The target was the ferredoxin subunit of bifunctional 3-phenylpropionate/cinnamic acid dioxygenase, from Pseudomonadota.

Target sequence: MTDETLGPGWERAAALDDVPEGEVAGVQVGGQPVALYKVEGELYATHDICSHEHAHLSEGYLDGCEIECPLHQARFDIRTGQAMCKPATGPVAVYPVRIVGQDIFINLTPAA

Starting nanobody, numbered sequentially along the chain: QVQLVESGGGLVQPGGSLRLSCAASGFTFSLYPMSWVRQAPGEGFEWVSSILPSGKALDGDSAKGRFTTSRDDAKNTLYLQMSNLQPEDTGVYYCATVVVDYGGFPYESWGQGTQVTVSS

In silico complex, binder last:
Amino acid sequence: MTDETLGPGWERAAALDDVPEGEVAGVQVGGQPVALYKVEGELYATHDICSHEHAHLSEGYLDGCEIECPLHQARFDIRTGQAMCKPATGPVAVYPVRIVGQDIFINLTPAA
Amino acid sequence: QVQLVESGGGLVQPGGSLRLSCAASGFTFSLYPMSWVRQAPGEGFEWVSSILPSGKALDGDSAKGRFTTSRDDAKNTLYLQMSNLQPEDTGVYYCATVVVDYGGFPYESWGQGTQVTVSS
Repeated sequence: MTDETLGPGWERAAALDDVPEGEVAGVQVGGQPVALYKVEGELYATHDICSHEHAHLSEGYLDGCEIECPLHQARFDIRTGQAMCKPATGPVAVYPVRIVGQDIFINLTPAA
Repeated sequence: QVQLVESGGGLVQPGGSLRLSCAASGFTFSLYPMSWVRQAPGEGFEWVSSILPSGKALDGDSAKGRFTTSRDDAKNTLYLQMSNLQPEDTGVYYCATVVVDYGGFPYESWGQGTQVTVSS
């Protein structure tokens, strides 16, 4: 699948089968560490580095739509990027996701 | 530059209704989740609700059954329809979103807030 199909900023992240239901997988997309999540058949994507420390969210504990950092127990909503314990914890980046065929695409375009 | 501007606040009696709006610019609104957050006088921030790009709303405990969150992607506008308002709902209501700057750093962008006062 090429970027021409989806427009600017979209990059292939993984195959759909690389992310089992109820699990999180760490991948590299456009040189960025990305965590991919599948919850009730829906795909979500965040930056993989916990905003508190240099831990990988893909190595953490997924509970529903909340991902818990494996080192500091900070929790984030994988859908919005918001931290559960503000303002002590900053947010995590979320990326738009689309599925095309058997491939997961995310959009890495910065907002600002 | 990301800009969020809330409006629609005011003074209402208990049991009343208000509709808040948040005009958004400086980013591709339709691709990002949006949230409502409030702060009562002398208190911390409380998450009220969020709405995903799909249009699916996620309601906090204070919003369930009384508030409806929606978005109009054509107008770059987030809405909060509040009903059965009580004095405990008094506070400043902000819209917010998590965005990524060109350095790759996530940050929350907030509006200036709109005051909601529920008083007899």

Every structure and binding outcome here came from computational prediction, not measurement.

## Round 1

Logged Leu31Phe and Ala96Thr. Predicted affinity for the target: improved. In CDR1, Leu31 had packed only against target Pro96, whereas the broader phenylalanine ring also reached Trp10 and Asn107. In CDR3, Ala96 had made no steady contact, and threonine added a hydrogen bond to target Gln82. Either could have helped, and the pair was carried forward as the working design.

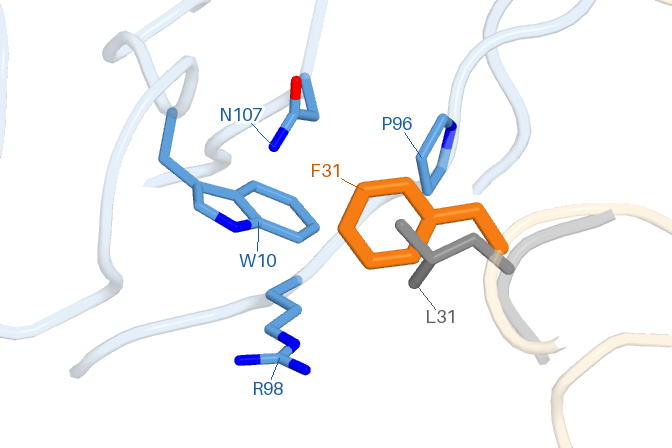
Leu31Phe by target Trp10, Pro96, Arg98 and Asn107, with the old side chain gray, the new one orange and target residues blue. Here and below, any dashes link polar atoms that lie close in one sampled model; a bond that most other predictions lack is treated as absent in the text.

## Round 2

With Tyr32Lys and Ser50Asp in place, the working design was expected to remain by far the better binder. Tyr32 in CDR1 had only grazed target Thr109, Pro110 and Ala111, and Ser50 in CDR2 had grazed Thr80. The variant could not be placed confidently on the target. New charges beside uncharged residues may have been costly, but neither mutation could be singled out.

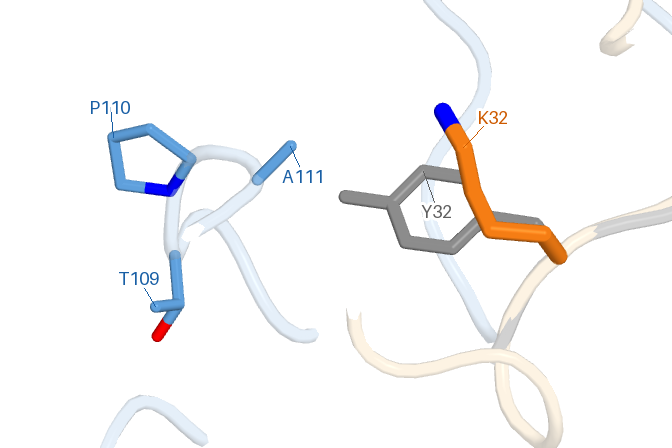
Tyr32Lys, overlaid on the earlier pose, by target Thr109, Pro110 and Ala111.

## Round 3

According to the prediction, Pro33Ile made the binder much worse at holding the target. The CDR1 proline had rested against target Thr80 and Val94, and no reliable complex emerged with isoleucine. The branched side chain may have needed more room than this spot offered.

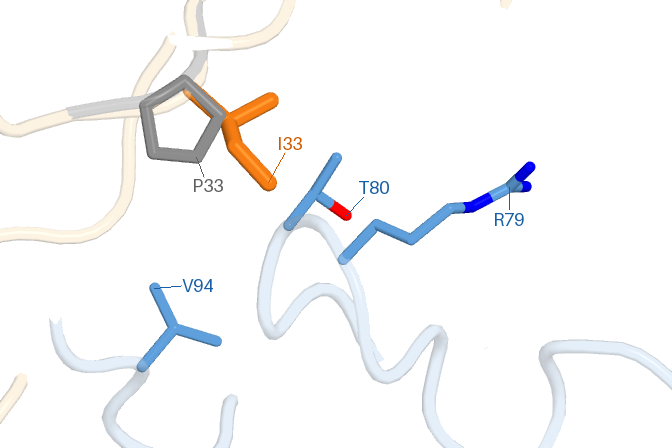
Pro33Ile, overlaid on the earlier pose, by target Arg79, Thr80 and Val94.

## Round 4

When Glu108Phe was introduced into CDR3, modelled binding declined. Glutamate had packed on target Pro91, and phenylalanine kept that contact while adding Gln82, Ala88 and Thr89. However, binder Lys56 now lay near target Arg79, bringing two positive charges together. That repulsion, or the loss of the acid, may have outweighed the extra packing.

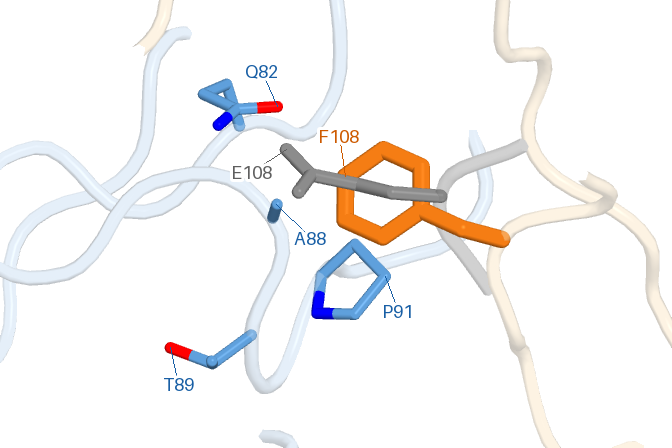
Glu108Phe by target Gln82, Ala88, Thr89 and Pro91.

## Round 5

Pro106Val predicted binding outlook: strongly negative. This CDR3 proline had lain along target Pro91, Val92 and Ala93, and with valine the binder had no dependable placement. Both residues are nonpolar, so the ring's shape or its restraint on the backbone probably mattered.

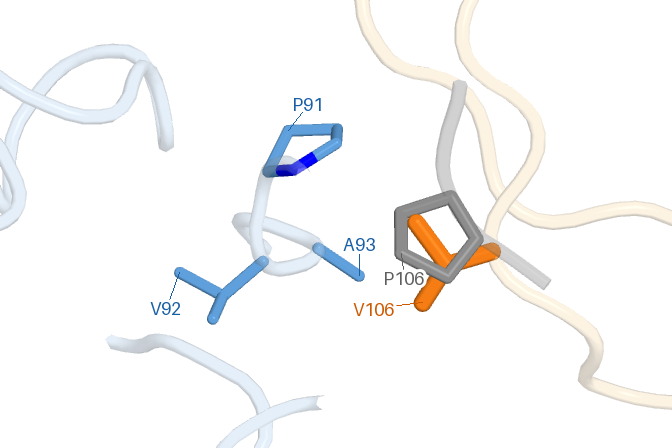
Pro106Val by target Pro91, Val92 and Ala93.

## Round 6

Ser35Leu with Thr96Arg, compared with the working design, was predicted to reduce affinity sharply. Ser35 in CDR1 and Thr96 in CDR3 had both hydrogen-bonded to target Gln82. The variant's binding position was left uncertain. Leucine has no side-chain hydrogen-bonding group and arginine is long and charged, so either could have disrupted this small polar site.

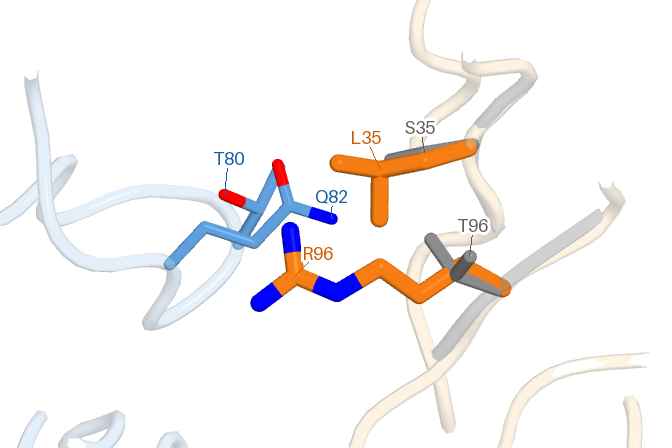
Thr96Arg and Ser35Leu, overlaid on the earlier pose, by target Thr80 and Gln82.

## Round 7

Logged Leu58Trp and Glu108His. Predicted affinity for the target: greatly worsened. Leu58 in CDR2 had packed against target Arg79, and Glu108 against Pro91. No trustworthy complex was obtained, leaving open whether the bulky tryptophan, the missing acid or both were responsible.

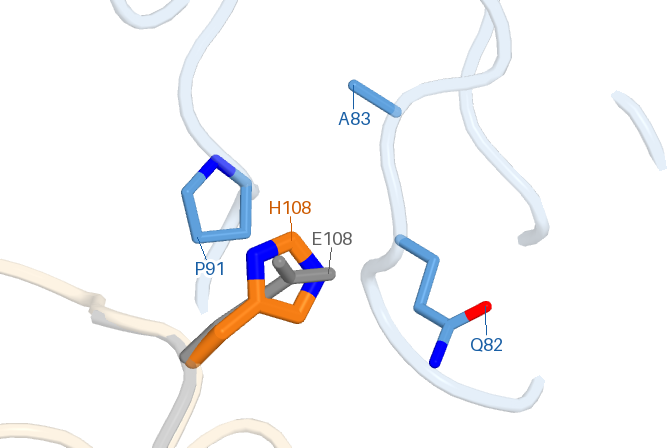
Glu108His by target Gln82, Ala83 and Pro91.

## Round 8

Had Pro33Trp and Leu58Gln gone ahead, the variant was expected to fall far short of the working design. The mutations replaced the proline on target Thr80 and Val94 and the leucine on Arg79, and the binder found no convincing position. Crowding at position 33 would agree with round 3, though the polar glutamine could also have contributed.

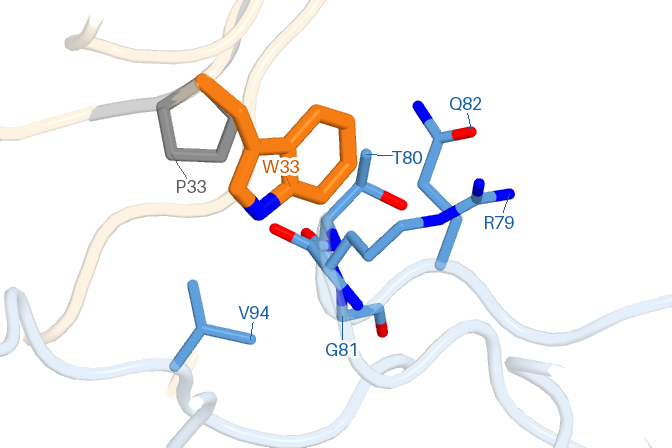
Pro33Trp, overlaid on the earlier pose, by target Arg79, Thr80, Gly81, Gln82 and Val94.

## Round 9

According to the prediction, Phe27Ile with Pro33Leu left the binder much less able to hold the target. Phe27 in CDR1 had packed on target Ala111, and Pro33 on Thr80 and Val94. The modelled complex was unreliable. A larger residue at position 33 again accompanied a steep drop, although the lost aromatic ring at 27 clouded the cause.

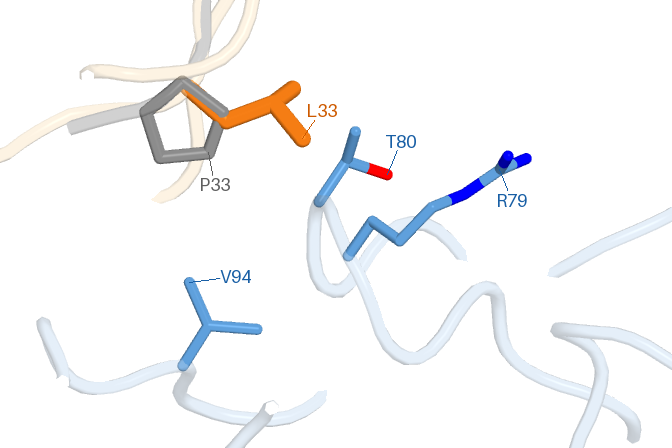
Pro33Leu, overlaid on the earlier pose, by target Arg79, Thr80 and Val94.

## Round 10

When Tyr102Glu was introduced into CDR3, modelled binding improved. Tyrosine had packed on Pro110 and Ala112 at the target's C-terminus, while glutamate made no steady contact. Elsewhere, binder Glu108 gained packing against target Lys86. The contacts at 102 did not explain the gain, but the loop may have settled more favorably once released from the tail. The mutation joined the working design.

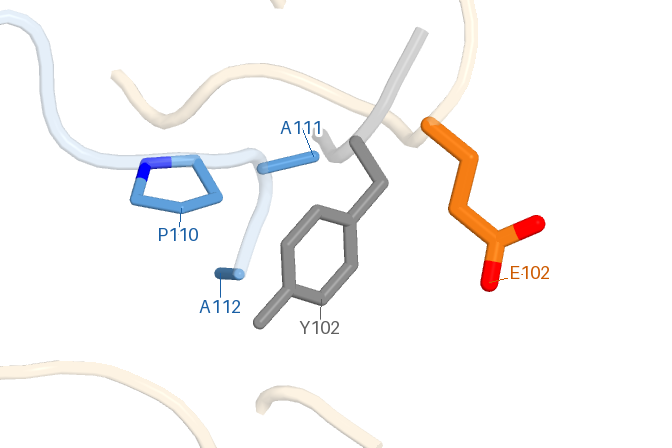
Tyr102Glu by target Pro110, Ala111 and Ala112.

## Round 11

Leu58Asp with Glu102Leu, predicted binding outlook: negative. Aspartate traded the packing on target Arg79 for a salt bridge with it, and Leu102 restored a contact with target Ala112. Exposed salt bridges often yield little because both charges must shed water, and round 10 had suggested that touching the tail from 102 was dispensable. The two effects could not be separated.

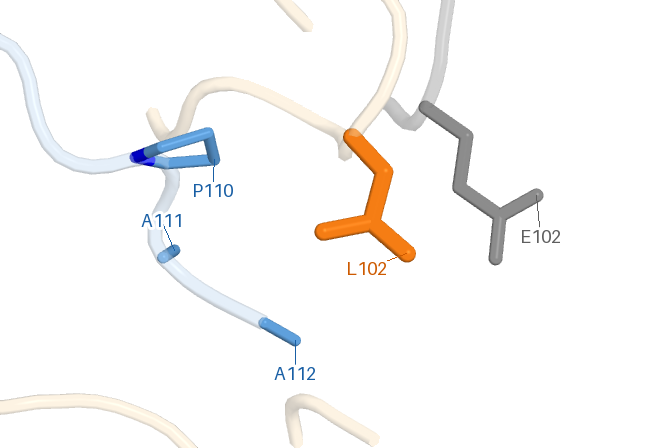
Glu102Leu by target Pro110, Ala111 and Ala112.

## Round 12

Phe31Ile, compared with the working design, was predicted to reduce affinity greatly. Isoleucine kept target Pro96 but lost Trp10 and Asn107. Binder Tyr32 gained a hydrogen bond to the backbone of target Thr109, while Glu108 lost its packing on Lys86. A nonpolar side chain apparently needed the ring's reach to cover this patch.

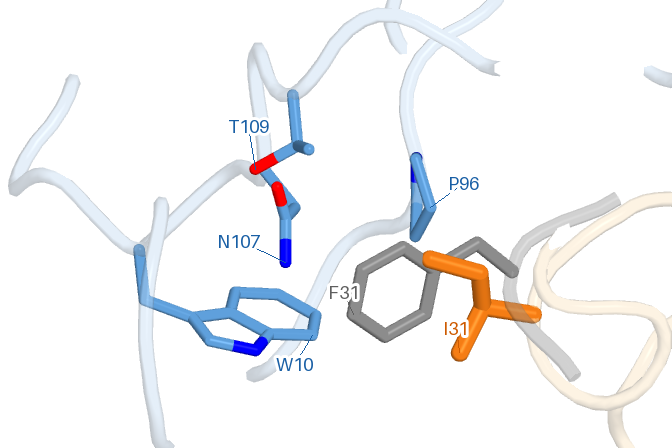
Phe31Ile by target Trp10, Pro96, Asn107 and Thr109.

## Round 13

Logged Phe31His. Predicted affinity for the target: worsened. Histidine also retained only target Pro96, giving up Trp10 and Asn107. The drop was milder than with isoleucine, perhaps because a flat ring suited the site, but this smaller, more polar ring did not replace phenylalanine.

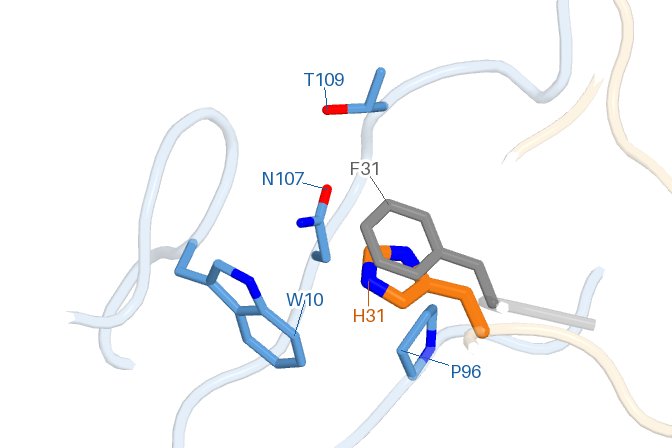
Phe31His by target Trp10, Pro96, Asn107 and Thr109.

## Round 14

With Leu52Met and Glu102Gly in place, the working design was expected to stay well ahead. In CDR2, methionine kept leucine's packing on target Arg79 and added Tyr44. Glycine, like glutamate, made no steady contact. However, binder Glu108 lost both its packing and a salt bridge with target Lys86. Glycine may have loosened CDR3, though a cost from methionine could not be excluded.

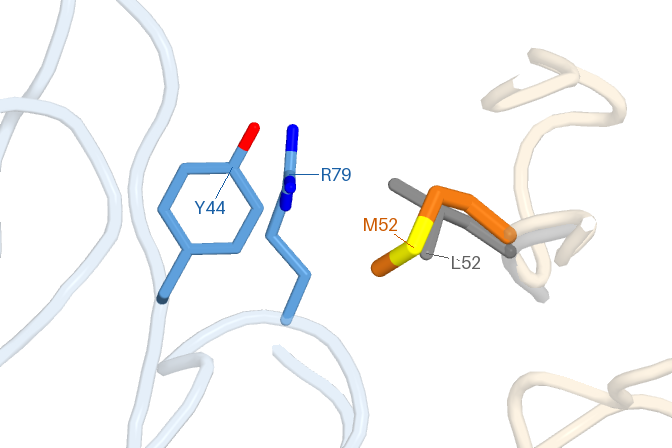
Leu52Met by target Tyr44 and Arg79.

## Round 15

According to the prediction, Glu108Gln made the binder worse at holding the target. Glutamate had packed on target Lys86 and Pro91 and formed a salt bridge with the lysine, whereas glutamine merely brushed Gln82 and Pro91. The two side chains are nearly the same size, which pointed to the negative charge as the useful feature.

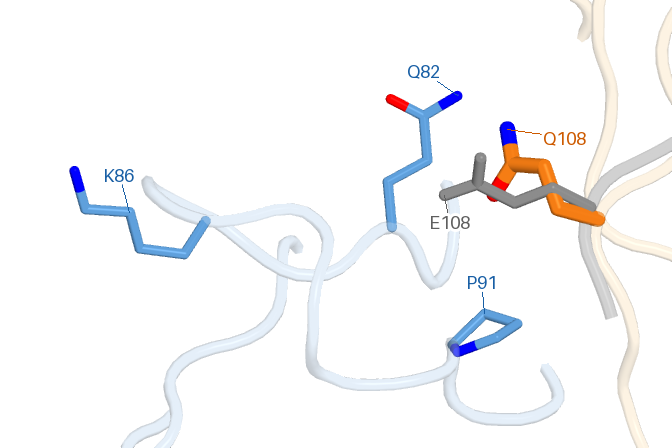
Glu108Gln by target Gln82, Lys86 and Pro91.

## Round 16

When Tyr32Arg and Leu58Trp were introduced, modelled binding declined steeply. Tyr32 had lightly touched target Thr109 and Pro110, and Leu58 had packed on Arg79. The variant's placement was too uncertain to interpret. A positive charge at 32 and tryptophan at 58 had each appeared in an earlier steep drop, but neither was tested alone.

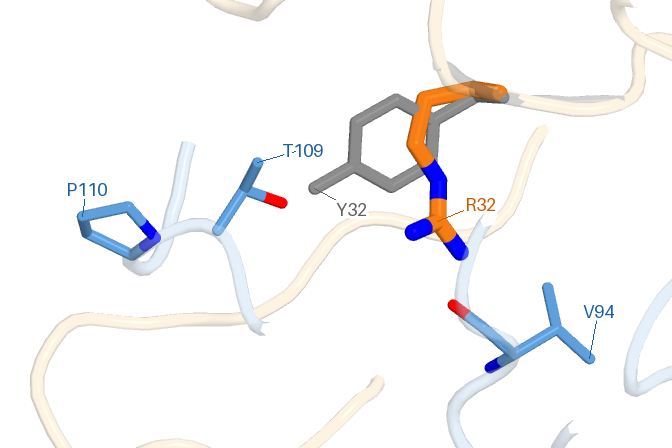
Tyr32Arg, overlaid on the earlier pose, by target Val94, Thr109 and Pro110.

## Round 17

Tyr107Ile predicted binding outlook: negative. The CDR3 tyrosine had only skimmed target Pro91, and isoleucine made no steady contact. Its neighbors changed more: binder Val100 gained target Tyr95, but Val98 lost Gln82 and Glu108 lost its packing on Lys86. The tyrosine may therefore have served mainly to support the loop.

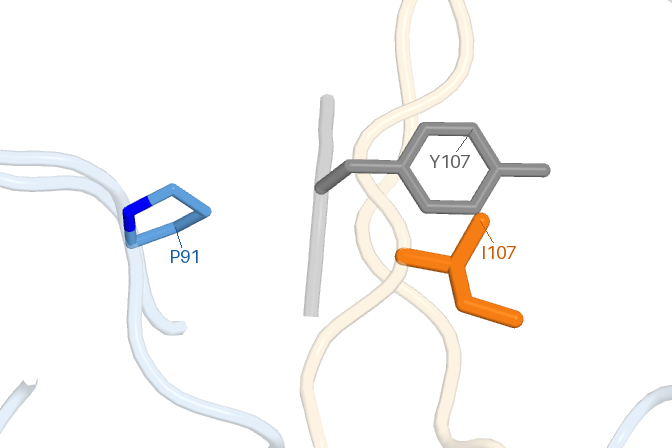
Tyr107Ile by target Pro91.

## Round 18

Pro33Ser, compared with the working design, was predicted to roughly preserve affinity. Serine kept the packing on target Thr80, lost Val94 and added a hydrogen bond to the backbone of Arg79. Set beside the larger replacements, this suggested that small size mattered more here than proline's ring. The working design kept proline.

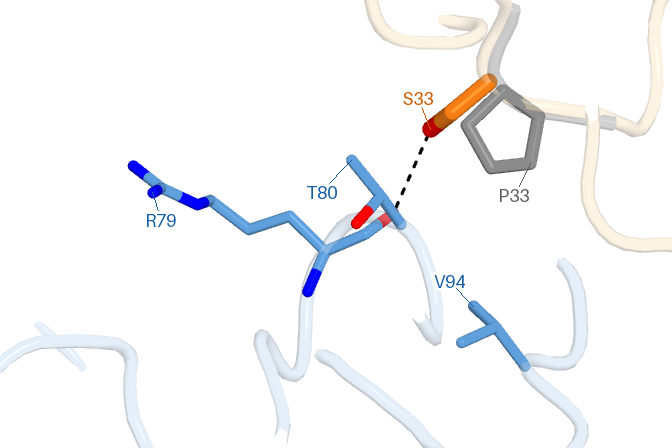
Pro33Ser by target Arg79, Thr80 and Val94.

## Round 19

Logged Tyr32Leu. Predicted affinity for the target: improved. Tyrosine had grazed target Thr109 and Pro110, while leucine grazed Val94 instead, and binder Val98 lost its packing on Gln82. A smaller nonpolar residue may have sat more easily near the valine, but such faint contacts did not account for the gain. The mutation was kept.

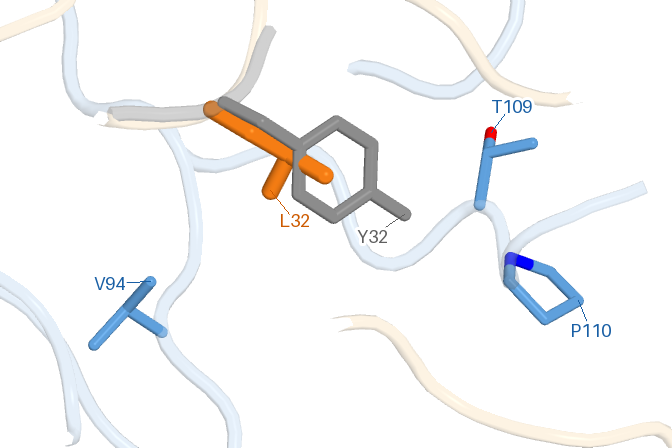
Tyr32Leu by target Val94, Thr109 and Pro110.

## Final design and target preferences

The best design carried Leu31Phe, Tyr32Leu, Ala96Thr and Tyr102Glu. It was predicted to bind far better than the starting nanobody, with moderate confidence in the modelled interface.

Final sequence: QVQLVESGGGLVQPGGSLRLSCAASGFTFSFLPMSWVRQAPGEGFEWVSSILPSGKALDGDSAKGRFTTSRDDAKNTLYLQMSNLQPEDTGVYYCTTVVVDEGGFPYESWGQGTQVTVSS

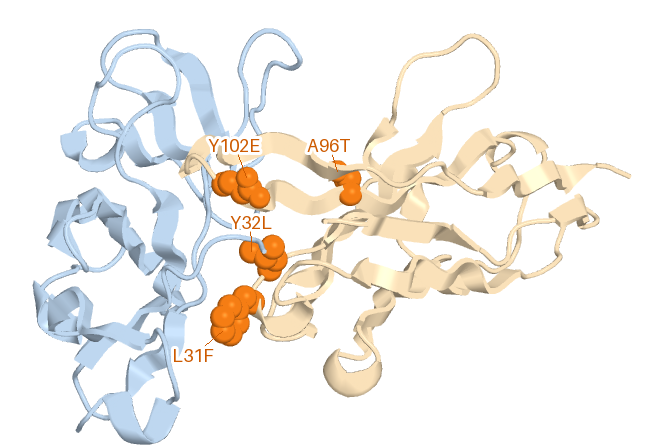
The final complex, with the target pale blue, the binder pale orange and side chains that differ from the start as orange spheres.

In CDR1, the predictions favored phenylalanine at 31, spanning target Trp10, Pro96 and Asn107, over isoleucine or histidine. They favored leucine over tyrosine at 32, and a small residue at 33, proline or serine, against target Thr80. Binder Phe27 and Val99 packed on target Ala111, while Gly26 made a backbone hydrogen bond with Ala112.

In CDR3, they favored proline at 106 along target Pro91, Val92 and Ala93, with Val98 also on Pro91. Tyrosine was preferred at 107, glutamate at 108 to pair with target Lys86, and glutamate at 102 despite its lack of steady contact. In CDR2, leucines at 52 and 58 packed on target Arg79, and no variant replacing either did better. The small polar Ser35 and Thr96 also stayed, although their hydrogen bonds to target Gln82 were not evident in the final model.

The predictions argued against bulk at 33, valine at 106 and removal of the acid at 108. On weaker evidence from paired mutations, they also disfavored a positive charge at 32, tryptophan at 58, glycine at 102 and large residues at 35 and 96. Extra contacts alone did not ensure better predicted binding, and most variants that lost the contact between binder Glu108 and target Lys86 also changed other contacts, so the models favored preserving that pairing together with the packing around it.